The starting design is a 70-residue helical minibinder directed against the PRD domain of the Escherichia coli stationary phase-inducible protein CsiE. All structures and binding effects described here are computed, and none has been measured.

Target sequence: ARNFYDDTNLQALVNLCSRRLQKRFESRDIHFLCLYLQYCLLQHHAGITPQFNPLQRRWAESCLEFQVAQEIGRHWQRRALQPVPPDEPLFMALLFSMLRVPDPLR

Starting sequence: SPEEETELSFGELPERIAADEDATEEEEQERLSRWFLEQFGAPGAEDLAREFARYLARVFRVIVARLRQQ

Modelled complex:
Amino acid sequence: ARNFYDDTNLQALVNLCSRRLQKRFESRDIHFLCLYLQYCLLQHHAGITPQFNPLQRRWAESCLEFQVAQEIGRHWQRRALQPVPPDEPLFMALLFSMLRVPDPLR
Amino acid sequence: SPEEETELSFGELPERIAADEDATEEEEQERLSRWFLEQFGAPGAEDLAREFARYLARVFRVIVARLRQQ
């Protein structure tokens, strides 16, 4: 591995996300998510974080994607030994909700 | 749109941005904000789209830099 995590650790986090959201991600989305998780660690050192307003936070708190994003953040925080920025789970929830769903029911 | 090309995979964006040598960060932010609004569809989502796009563009810049160093 060329980074903080090897690919196995990052894929385990993506697999958790996939199971909780009952979504199947394409290979390119898996690759992006693994790179995003690595980037979050670098962002903490650089101080670059998302900043959303209260209405946006309120919207996210009611959705499954946000609950899953918080779970991912806790797993990642334990591995990274750093706190997750307050609005990072909201960004993750939006990211998860925008990823392609390969098999919608309707 | 005649097909389902409105679905955009995030995994395709870093490679497409890396292939576009002329794109600035501002252009990337505009593309991402427009893409988000098309997908999200909610009235009054402009501030949400702006912050999502701002942060995602930073994420893409780091990812592209990592790919360039390989």

Binder helix 2 lies against target R28, D29 and F32, while helix 3 gathers around target M98. Helix 4 crosses a hydrophobic patch at target F91, L94 and L95 and follows the target loop from I48 to F52. Each candidate is compared with its parent, the best design so far.

## Candidate 1: F10R+G11W

Binder F10 rests on target F32, L95 and L99, and both F10 and G11 make backbone hydrogen bonds to target D29. The predicted effect is strongly negative, and no reliable pose emerges. Burying a charge in a hydrophobic site, crowding the glycine position, or both could be responsible.

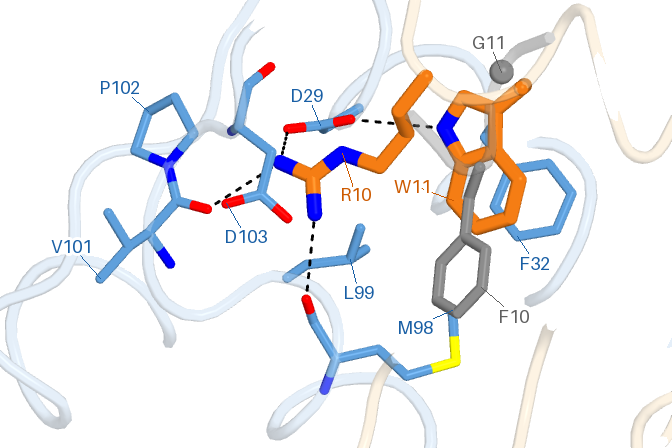
F10R+G11W near target D29, F32 and L99, with the parent overlaid on the new pose (old side chains gray, new ones orange, target residues blue). In every panel, a dashed line is a polar contact in that particular model; the description keeps to bonds found in a majority of the models.

## Candidate 2: W35V+L48Y

Binder W35 touches target M98, and L48 sits among target F52, Q56 and L94. By the model, this candidate is far less likely to bind. Its placement is uncertain, but valine may be too short and tyrosine too bulky for these sites.

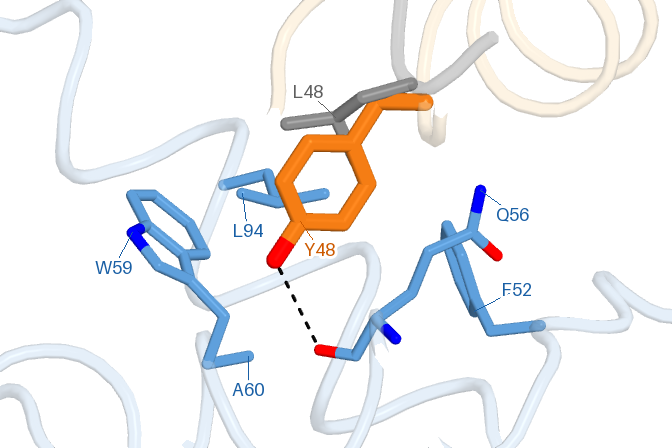
L48Y beside target F52, Q56, W59 and L94.

## Candidate 3: E7R+Q39K+F52M

Binder E7 has no stable contact, Q39 touches target M98, and binder F52 lies on target F91, L94 and L95. The result is a predicted gain, and this candidate becomes the parent. M52 keeps those partners and adds target F52 and M98, while binder Y55 gains a hydrogen bond to target H44. R7 and K39 add no contacts. Flexible methionine may fit the patch better than a rigid ring, although its effect is not isolated.

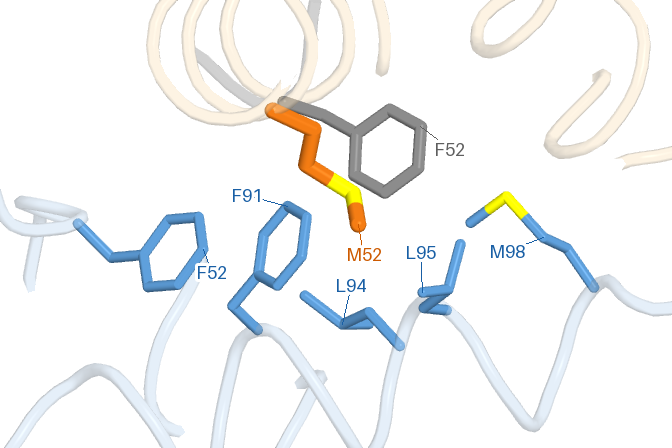
Binder F52M among target F52, F91, L94, L95 and M98.

## Candidate 4: T6V+Q69A

Neither T6 nor Q69 touches the target consistently. The pair is expected to help and is carried forward. The new residues also lack lasting contacts, so the gain has no direct explanation, though binder E12 now forms a salt bridge with target R28.

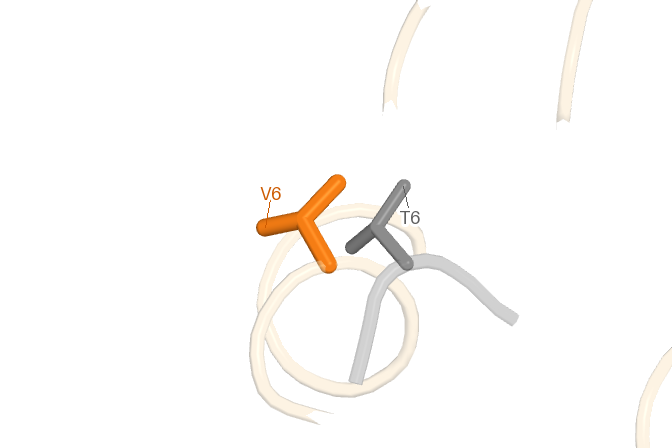
T6V, with no target residue close enough to draw.

## Candidate 5: G11E+R58Y

The backbone of binder G11 hydrogen-bonds to target D29, and R58 grazes target Q43 and I48. A large predicted loss follows. Y58 rests on target I48, while E11 trades the backbone bond for contact with target R28, which loses its salt bridge to binder E15. A side chain at position 11 may unseat helix 2.

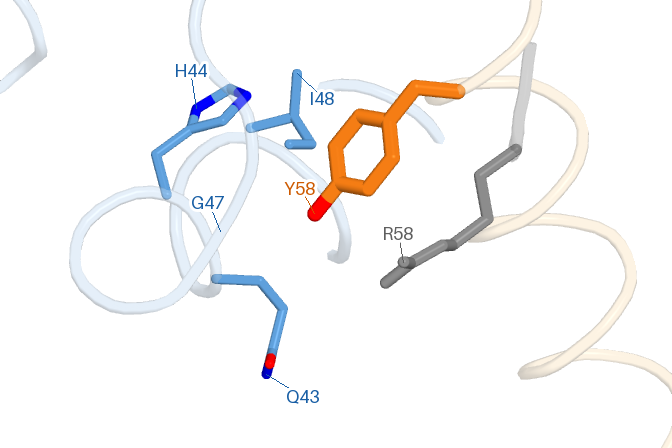
R58Y near target Q43, H44 and I48.

## Candidate 6: L48N+Y55V

Binder L48 contacts target F52, Q56, W59 and L94. Binder Y55 lies against the target's I48–P50 stretch and F91, with hydrogen bonds to its Q43, H44 and E88. These substitutions are expected to hurt badly, and the binder finds no dependable placement. Both probably remove important hydrophobic packing, and valine also lacks the tyrosine hydroxyl.

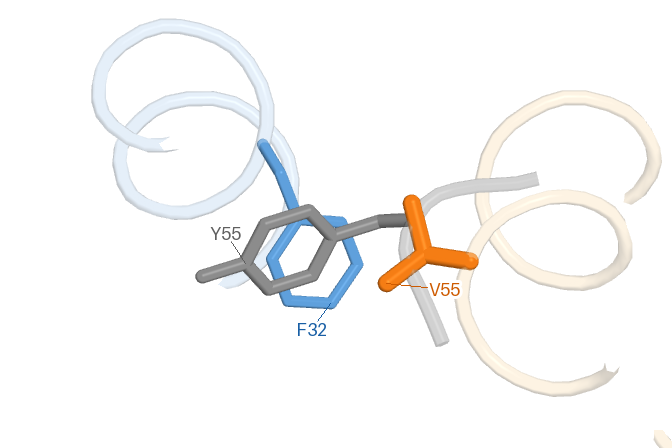
Y55V and target F32, with the parent overlaid on the new pose.

## Candidate 7: R7Q+P14L

In the parent, neither R7 nor P14 holds a stable target contact. The predicted effect is positive, and both substitutions are kept. L14 lies against target F32, Q7 remains free, and binder S9 gains a hydrogen bond to target E26. Leucine plausibly covers the aromatic ring better and suits a helix better than proline does.

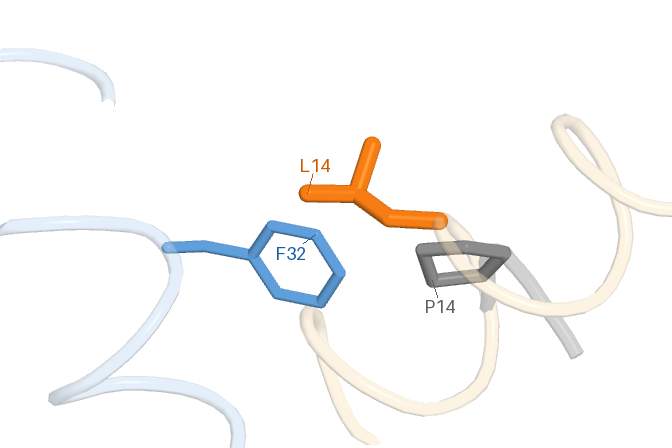
P14L beside target F32.

## Candidate 8: E51P+A69Q

Binder E51 touches target Q51 and F52 and hydrogen-bonds to the Q51 backbone, whereas A69 has no regular partner. The model makes this candidate much less likely to bind. P51 retains only target F52, and Q69 stays free. Proline removes the hydrogen bond and may distort helix 4.

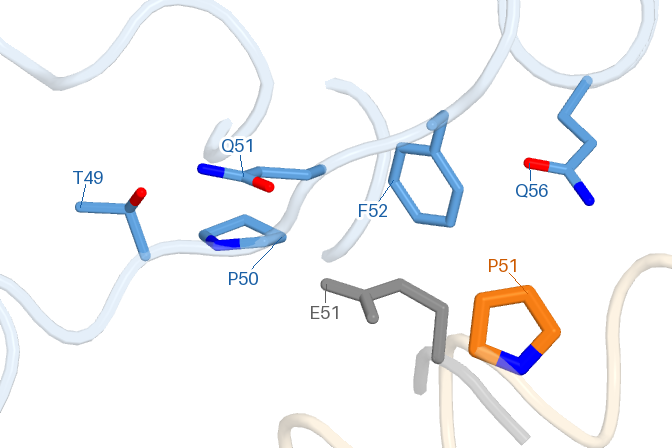
E51P near target P50, Q51 and F52.

## Candidate 9: W35I+V59H

Binder W35 rests on target M98, and V59 on target Q43. The predicted loss is large. H59 contacts target Y36, C40 and Q43, but I35 no longer holds the target. As with W35V, a smaller branched residue seems a poor replacement for tryptophan, though the polar histidine may also contribute.

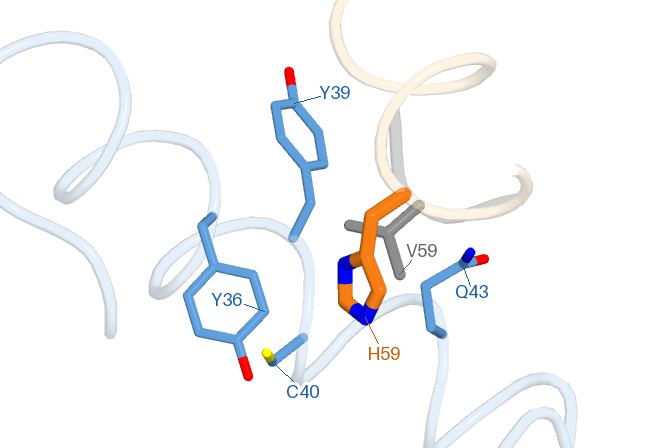
V59H among target Y36, Y39, C40 and Q43.

## Candidate 10: A45M+Y55F

Binder loop residue A45 touches target W59, and Y55 supplements its ring packing with hydrogen bonds to target H44 and E88. The predicted effect is sharply negative. F55 keeps the packing without either bond, M45 stays on target W59, and binder W35 loses target M98. Either the missing hydroxyl or the larger loop residue could explain the result.

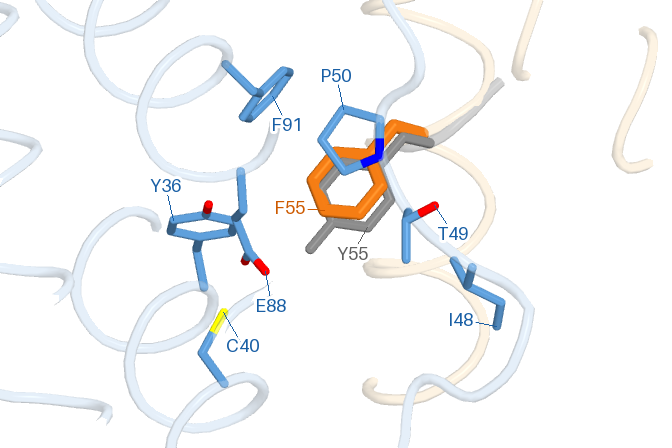
Y55F among target Y36, I48, P50, E88 and F91.

## Candidate 11: Y55H+V59I

Binder Y55 bonds to target H44 and E88, while V59 touches target Q43. This combination is expected to hurt. H55 keeps only the bond to target E88, and I59 contacts target Y36, Y39 and I48. Histidine may be too short to link both of tyrosine's polar partners.

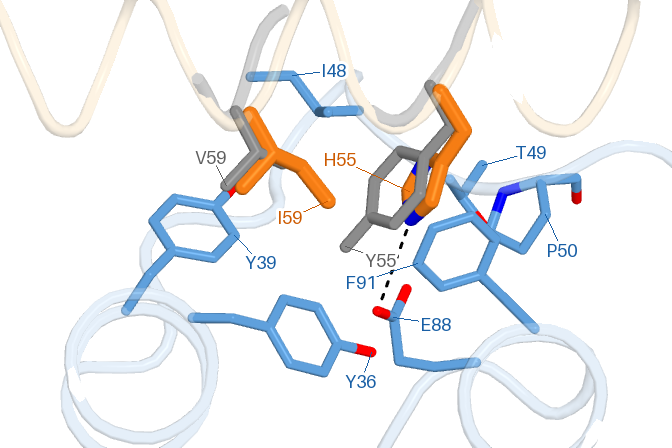
Y55H+V59I near target Y36, Y39, I48, E88 and F91.

## Candidate 12: F10A+F36L

Binder F10 lies on target L95 and L99, and F36 on target M98. The outcome is a predicted loss. L36 preserves its contact, whereas A10 touches target F32 and makes a backbone bond to target D29 but misses both leucines. Alanine probably leaves that hydrophobic site underfilled.

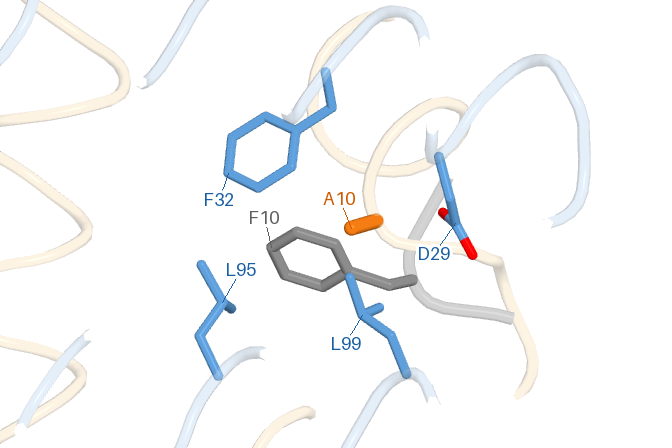
F10A near target D29, F32, L95 and L99.

## Candidate 13: A45M+R58M

Binder A45 contacts target W59, and R58 contacts target I48. Binding is far less likely, by the model. Both methionines keep these partners, and M58 adds a backbone hydrogen bond to target H45, so local contacts do not explain the loss. As in candidate 10, binder W35 loses target M98, suggesting that bulk at position 45 displaces helix 3.

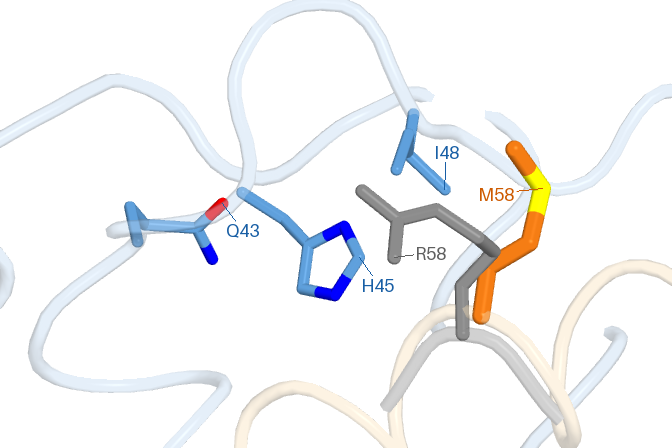
R58M beside target Q43, H45 and I48.

## Candidate 14: K39Q+A42R

Binder K39 touches target M98, and loop residue A42 has no lasting contact. A slight predicted gain makes this candidate the parent. The restored Q39 keeps target M98 and hydrogen-bonds to target R100, while R42 lies on target W59. Neutral glutamine may suit the nearby arginine better than lysine does, and arginine often pairs well with a tryptophan ring.

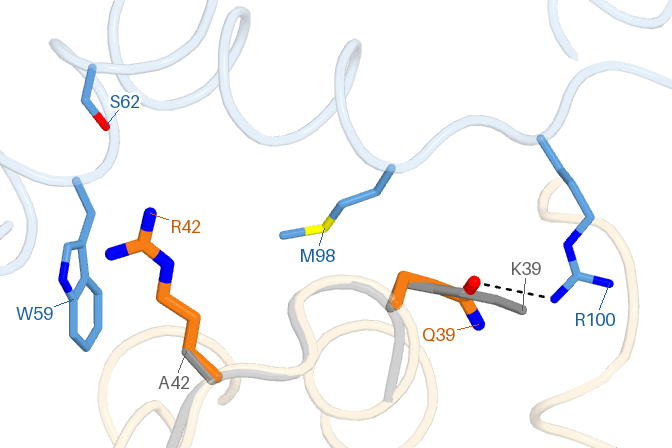
K39Q+A42R near target W59, S62, M98 and R100.

## Candidate 15: Q7R+F40I+E51P

In this parent, Q7 makes a backbone hydrogen bond to target R100, F40 spans target W59, L94 and M98, and E51 bonds to the target Q51 backbone. The predicted effect is negative. R7 has no stable partner, I40 keeps only target M98, and P51 only target F52. Reduced aromatic packing and a looser hold on the target loop are both plausible causes.

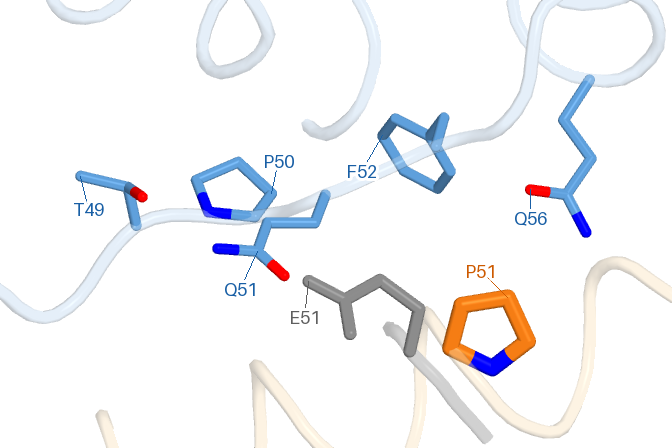
E51P alongside target T49, Q51, F52 and Q56.

## Candidate 16: E51T+Y55I+F60W

Binder E51 hydrogen-bonds to target Q51 and Y55 to target H44 and E88, while F60 touches target F32. Together, the substitutions are expected to hurt. T51 and I55 retain some packing but none of these bonds, and W60 additionally reaches target L35. The lost polar contacts probably outweigh that addition.

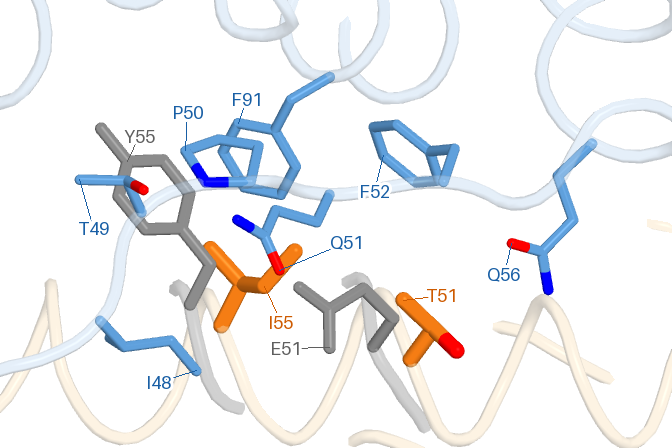
E51T+Y55I near target I48, P50, Q51, F52 and F91.

## The final design and what the target favors

Candidate 14 is the best design overall and, by the model, is far more likely to bind than the start. It differs from the start by T6V+E7Q+P14L+A42R+F52M+Q69A.

Final sequence: SPEEEVQLSFGELLERIAADEDATEEEEQERLSRWFLEQFGRPGAEDLAREMARYLARVFRVIVARLRAQ

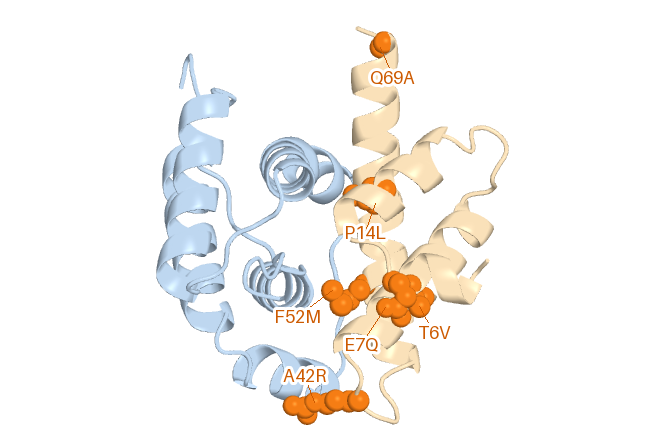
The final complex, with the target pale blue, the binder pale orange and side chains that differ from the start as orange spheres.

Because every candidate combines substitutions, preferences at single positions are inferred. The predictions favor broad hydrophobic cover of target F32, F91, L94, L95, M98 and L99, supplied by aromatic residues at binder positions 10, 35, 36 and 40, leucines at 14 and 48, and methionine at 52. Around this core, they favor binder Y55 bonding to target H44 and E88, binder E51 holding the target loop, and binder E12 and E15 facing target R28. Binder Q39 and R42 together add a small predicted benefit.

The predictions disfavor bulk at binder G11 or A45, smaller residues at the aromatic positions, tyrosine or asparagine at 48, proline or threonine at 51, and every tested replacement of Y55.